Lecture Notes: Changing a Helical Minibinder, Mutation by Mutation

The target is enamine/imine deaminase, and the binder is a 93-residue minibinder.

Target sequence: MSIERLETGARMSRIVKHNGTVYLCGQVCSDAEQNITEQTQTMLNKVEALLEQAGSSKKHMLSATIYVKSMEYFADMNAVWDAWVPEGYAPARACVEAKMARDALLVEISVVAALK

Starting binder sequence: SRLSREEIRERLEKVKRELRKIIEYLEENKGKGISRKELLFLKEMLTELISQVVRLRRQAKEQGYDDDEIRDVISSILRALRRVNNLLFKMDD

Everything below, structures and effects alike, comes from a structure prediction model; nobody has measured binding for any of these proteins.

The first variant carries three mutations, K43R, V54S and R82K, and its parent is the starting design. K43 and V54 lie on the binder's helix 2, and R82 lies on helix 3. In the parent, K43 has no steady contact with the target, V54 rests against the target's N35, T37 and E38, and R82 hydrogen-bonds to the backbone of the target's D82 while also touching D82 and A83. The variant is a better predicted binder and becomes the new parent. S54 now hydrogen-bonds to N35 through both its side chain and its backbone and still touches T37. K82 keeps the bond to the backbone of D82, and R43 makes only slight contact with E48. Nearby, the binder's S51 and R55 both engage E38, while N86 loses a hydrogen bond to the backbone of E87. A polar serine probably suits polar N35 better than valine does, but the three mutations came together, so none can be given the credit.

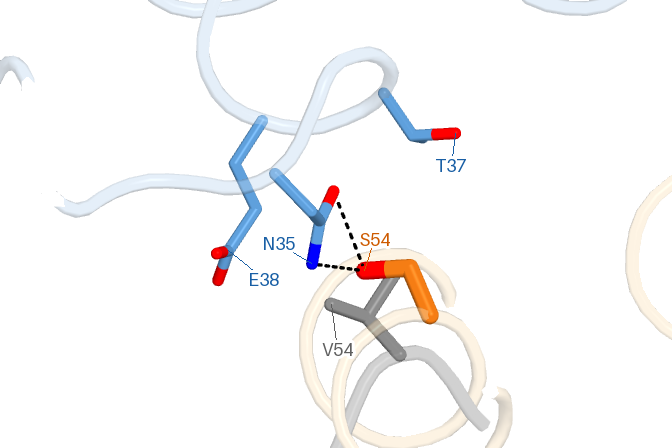
V54S in close-up, with the old side chain gray, the new one orange and the target's N35, T37 and E38 blue. Dashes in these pictures mark polar contacts in a single prediction; the text follows the consensus of the predictions, so the two can differ.

Next comes K82N, on helix 3. In the parent, K82 hydrogen-bonds to the backbone of the target's D82 and lies against A83. Predicted affinity is far lower, and the parent stays. The model does not place N82 with any confidence, so its contacts cannot be read. One plausible reason is size: asparagine is much shorter than lysine and may not reach what lysine reaches. It also lacks lysine's positive charge.

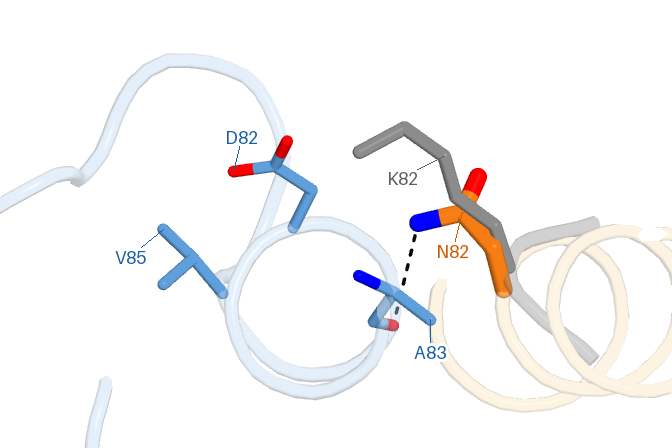
K82N, shown with the target's D82, A83 and V85.

The third variant is R57N, on helix 2. R57 forms a salt bridge with the target's D76. With asparagine in its place, the variant is a far poorer predicted binder, and the parent is kept. N57 has no steady contact with the target, and the loss spreads along the helix: S54 gives up its side-chain hydrogen bond to N35 and its contact with T37, and I50 no longer touches Q41. Asparagine is uncharged, so it cannot replace the salt bridge, which is the likeliest root of the drop.

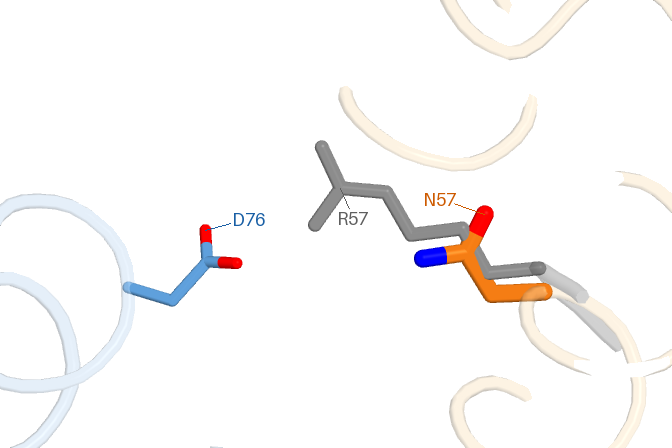
R57N, shown with the target's D76.

One position further along helix 2, R58D swaps a positive side chain for a negative one. R58 has no steady contact with the target in the parent. Predicted affinity is higher, and this variant becomes the parent. D58 now hydrogen-bonds to the target's N35, although I50 loses its touch on Q41. The gain probably comes from that new polar contact, made by a residue that previously had no steady one.

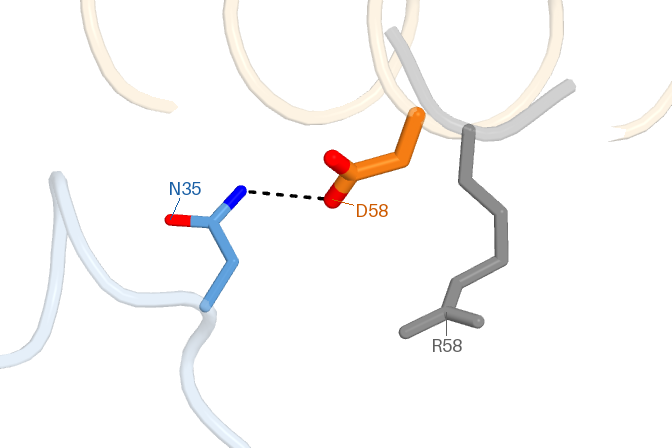
R58D, shown with the target's N35.

D72A sits near the start of helix 3, where D72 makes no steady contact with the target. The prediction hardly moves, so the parent remains in place. A72 makes no steady contact either. The one recorded shift is at the binder's F89, which now leans on the target's K58 instead of Y89. A position this far from the target may simply have little to say about binding.

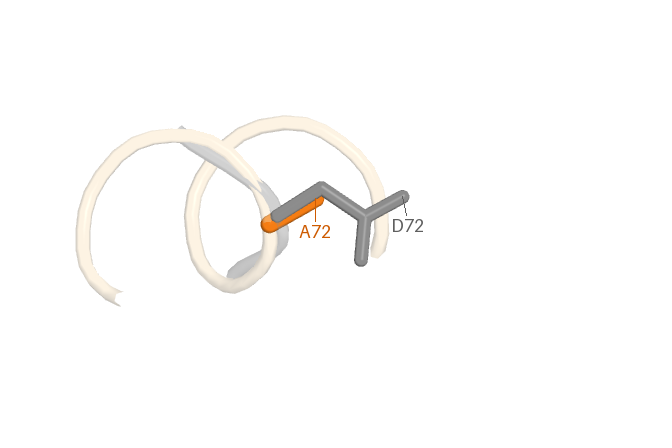
D72A, with no target residue close enough to be drawn.

The sixth variant returns to position 54 with S54L. In the parent, S54 hydrogen-bonds to the target's N35 and touches T37. The variant is a far poorer predicted binder and is not carried forward. L54 still touches T37, but the whole pose shifts. The binder's R55 loses its salt bridge with E38, and D58 loses its hydrogen bond to N35; new contacts from R43, T47 and I50 do not make up for this. Leucine is larger than serine and cannot hydrogen-bond through its side chain, and either property could be at fault.

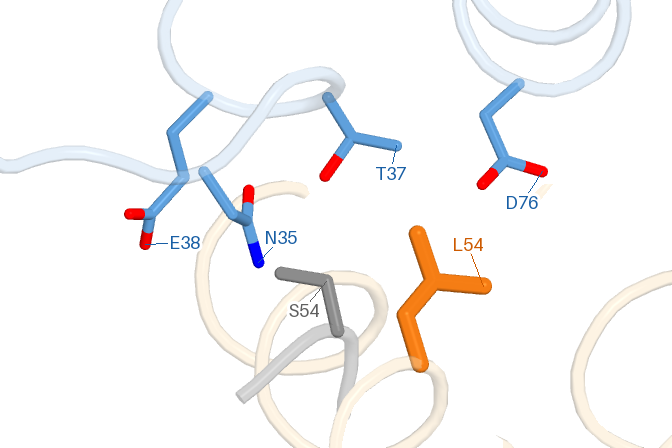
S54L, shown with the target's N35, T37, E38 and D76.

L78M exchanges one hydrophobic side chain for another on helix 3. L78 sits against the target's A79 and A83. The model ranks the variant about level with the parent, which therefore stays. M78 touches A79 and V80, while the neighboring L81 picks up A83. N86 regains its hydrogen bond to the backbone of E87, but R43 loses a salt bridge with E48 that the parent has. Leucine and methionine are similar in size and both are nonpolar, so a near tie is unsurprising.

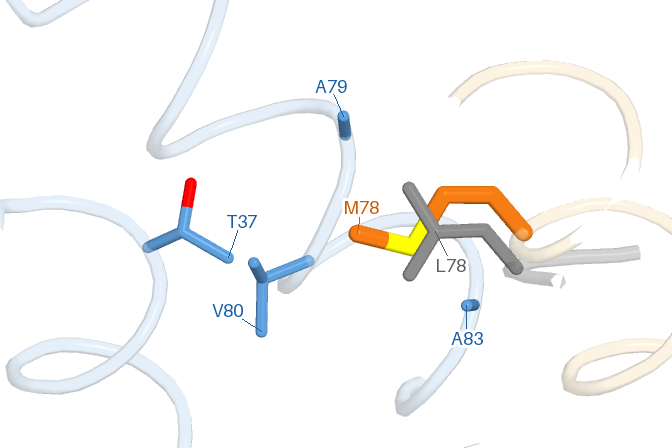
L78M, shown with the target's T37, A79, V80 and A83.

The mutation R43I, on helix 2, tests that salt bridge directly, since R43 pairs with the target's E48 in the parent. Predicted affinity is lower, and the parent is retained. I43 has no steady contact with the target. Isoleucine carries no charge and cannot pair with a glutamate, which fits the result.

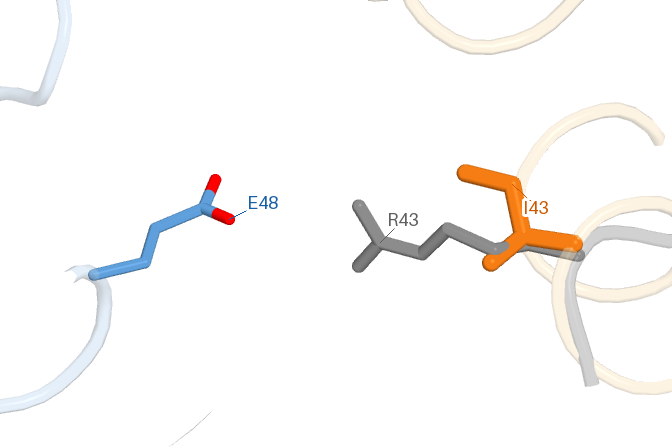
R43I, shown with the target's E48.

Three helix 2 mutations arrive together in the ninth variant: S51R, S54E and R55N. In the parent, S51 hydrogen-bonds to the target's E38 and rests against it, S54 hydrogen-bonds to N35 and touches T37, and R55 forms a salt bridge with E38. The combination is a far poorer predicted binder, and the parent stands. None of the three new side chains is placed confidently, so the model offers no contacts to explain the fall. Losing the positive charge of R55 opposite E38 may contribute, but the blame cannot be divided among the three.

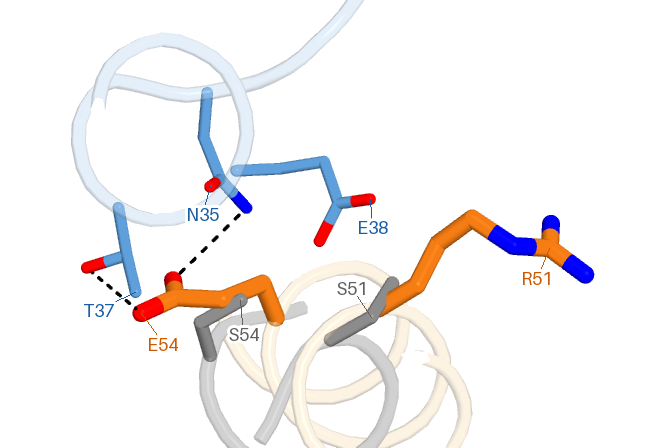
S54E and S51R, shown with the target's N35, T37 and E38.

R55K isolates one of those positions. R55 both touches the target's E38 and forms a salt bridge with it, and lysine keeps the positive charge. The variant is a poorer predicted binder, though it doesn't fall as far as the triple mutant, and the parent remains. K55 retains the salt bridge but loses the additional packing against E38. Charge alone, then, seems not to be enough here; arginine's larger charged group may cover E38 better.

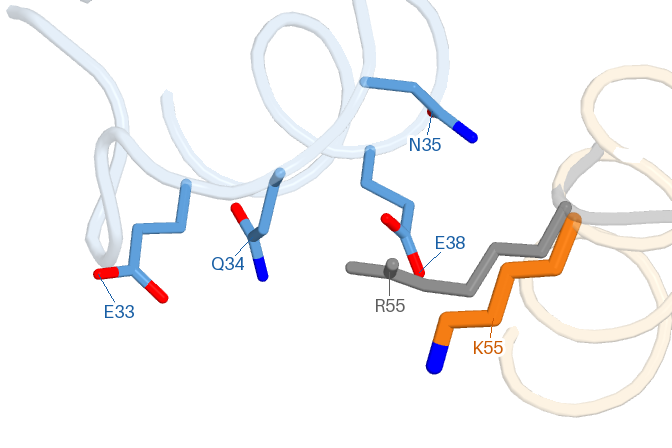
R55K, shown with the target's E33, Q34, N35 and E38.

S54K puts a long, positively charged side chain where S54 hydrogen-bonds to the target's N35 and touches T37. Predicted affinity is much lower, so the parent is unchanged. K54 has no reliable position in the model, and the contacts cannot say why. Like leucine, lysine is much larger than serine, and bulk may be the shared problem.

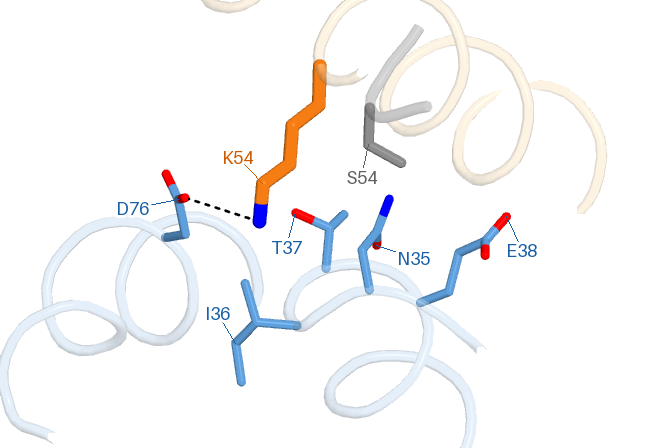
S54K, shown with the target's N35, I36, T37, E38 and D76.

The twelfth variant combines R43L, S51N and R55L, all on helix 2. In the parent, R43 pairs with the target's E48, while S51 and R55 both engage E38, the first by a hydrogen bond and the second by a salt bridge. This is a far poorer predicted binder, and the parent holds. The model is unsure of all three new side chains. Two positive charges that faced glutamates are gone, which is a likely part of the cause, but the share belonging to each mutation is unknown.

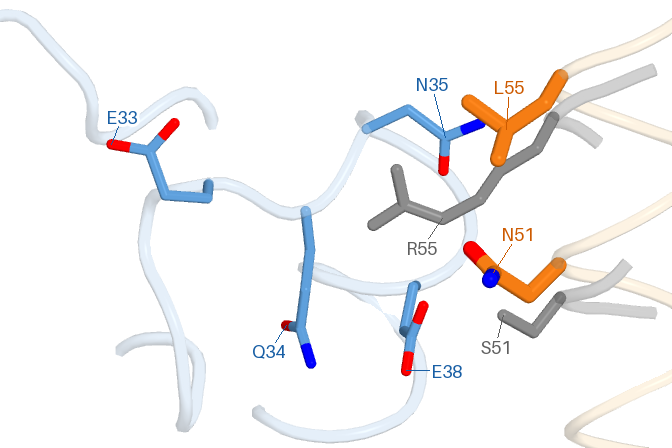
R55L and S51N, shown with the target's E33, Q34, N35 and E38.

T47I also lies on helix 2, where T47 makes only a slight contact with the target's Q41. Here predicted affinity is higher, and the variant becomes the parent. I47 now rests firmly against Q41. Isoleucine is larger and more hydrophobic than threonine, so it can probably cover more of Q41's side chain.

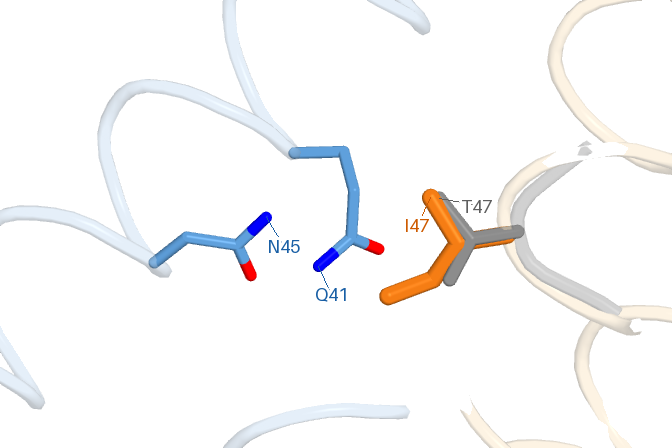
T47I, shown with the target's Q41 and N45.

On helix 3, N86F replaces a small polar residue with a large aromatic one. N86 lightly contacts the target's V85, P86 and E87. The outcome is about even, so the parent is kept. F86 finds no steady contact with the target. Since the contact it replaces was slight, there was perhaps little to lose, and the added aromatic ring gains nothing visible.

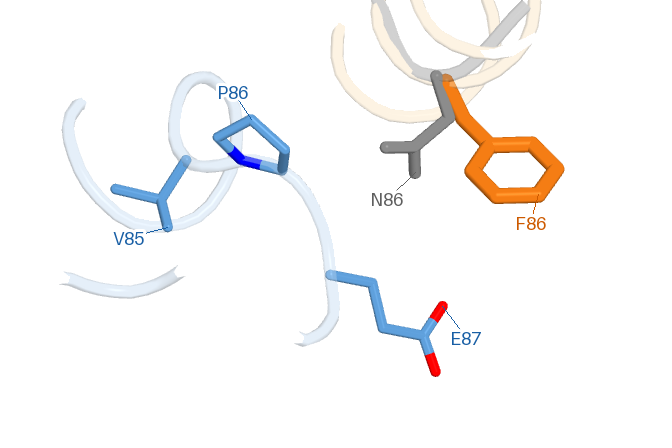
N86F, shown with the target's V85, P86 and E87.

R57F revisits the arginine that forms a salt bridge with the target's D76, this time with an aromatic replacement. Predicted affinity falls a long way, and the parent stays. F57 only grazes N35, and S54 loses its backbone hydrogen bond to N35. Phenylalanine is far bulkier than the asparagine tried earlier, yet both fail; what they share is the lack of a positive charge to pair with D76.

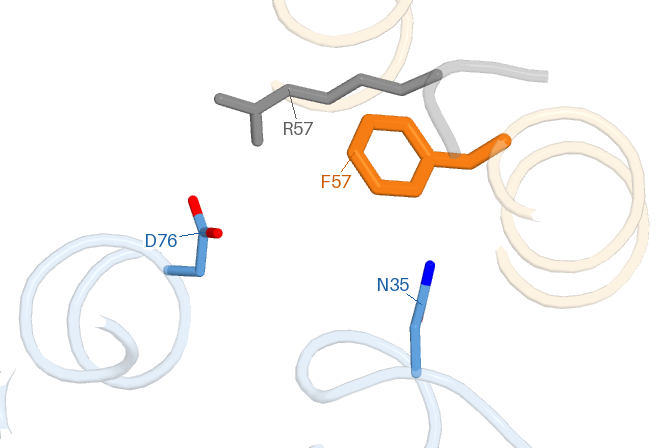
R57F, shown with the target's N35 and D76.

The sixteenth variant joins S54N and R57Y on helix 2 with N86L on helix 3. In the parent, S54 hydrogen-bonds to the target's N35 and touches T37, R57 forms its salt bridge with D76, and N86 lightly contacts V85, P86 and E87. The variant is a far poorer predicted binder, leaving the parent in place. No new side chain is confidently placed. The loss of R57's charge is a reasonable suspect, given the two single mutations there, but this combination cannot prove it.

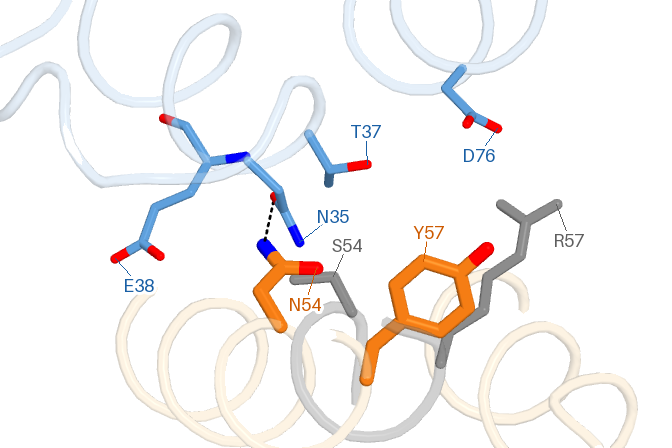
S54N and R57Y, shown with the target's N35, T37, E38 and D76.

F89A trims a large aromatic side chain near the end of helix 3. F89 lies against the target's K59, P86 and Y89. The variant is a better predicted binder and replaces the parent. A89 gives up Y89 but still touches K59 and P86, and its backbone now hydrogen-bonds to K59. Nearby, N85 gains a hydrogen bond to K58, and N86 regains one to the backbone of E87. The smaller side chain may allow a closer fit that favors these polar contacts.

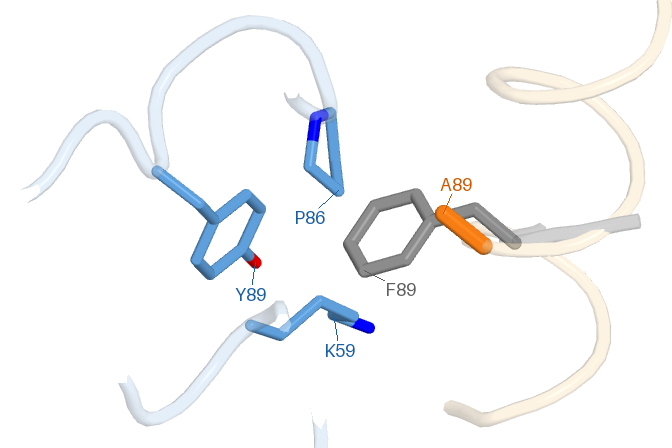
F89A, shown with the target's K59, P86 and Y89.

That last variant is the best design overall, and its predicted affinity is far higher than that of the starting design. It carries six mutations: K43R, T47I, V54S, R58D, R82K and F89A.

Final binder sequence: SRLSREEIRERLEKVKRELRKIIEYLEENKGKGISRKELLFLREMLIELISQVSRLRDQAKEQGYDDDEIRDVISSILRALKRVNNLLAKMDD

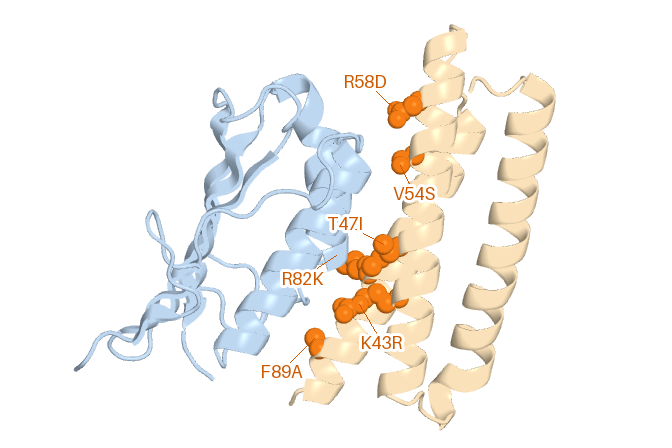
The whole final complex, with the target pale blue, the binder pale orange and the side chains that differ from the start as orange spheres.

What does this target want from a binder? The predictions favor a helix 2 that answers the target's acidic residues with arginine. R57, facing D76, is the clearest case: asparagine and phenylalanine each cost a great deal alone, and tyrosine failed in company. R55, facing E38, is best left as arginine, since even lysine does worse. R43, facing E48, should keep its positive charge, as isoleucine weakens the prediction.

Between these charges, the target's N35 and T37 favor a small polar residue at position 54. Leucine and lysine there are each strongly unfavorable, and glutamate and asparagine appear only in combinations that failed. Serine itself arrived with two other mutations, so its own benefit is likely rather than shown. D58 adds a useful polar contact with N35, and a hydrophobic residue at 47 suits Q41. S51 engages E38, but it was changed only alongside other residues, so its importance remains open.

On helix 3, a long, positively charged side chain is favored at 82, where asparagine fails badly; whether lysine beats arginine was never tested alone. Position 78 wants a medium-sized hydrophobic residue beside A79, and leucine and methionine serve about equally. At 89, small alanine is preferred to phenylalanine. Positions 72 and 86 tolerate the single changes tried. The main things to avoid, then, are removing positive charge opposite D76, E38 or E48, putting bulk at 54, and assuming that a larger aromatic surface must help.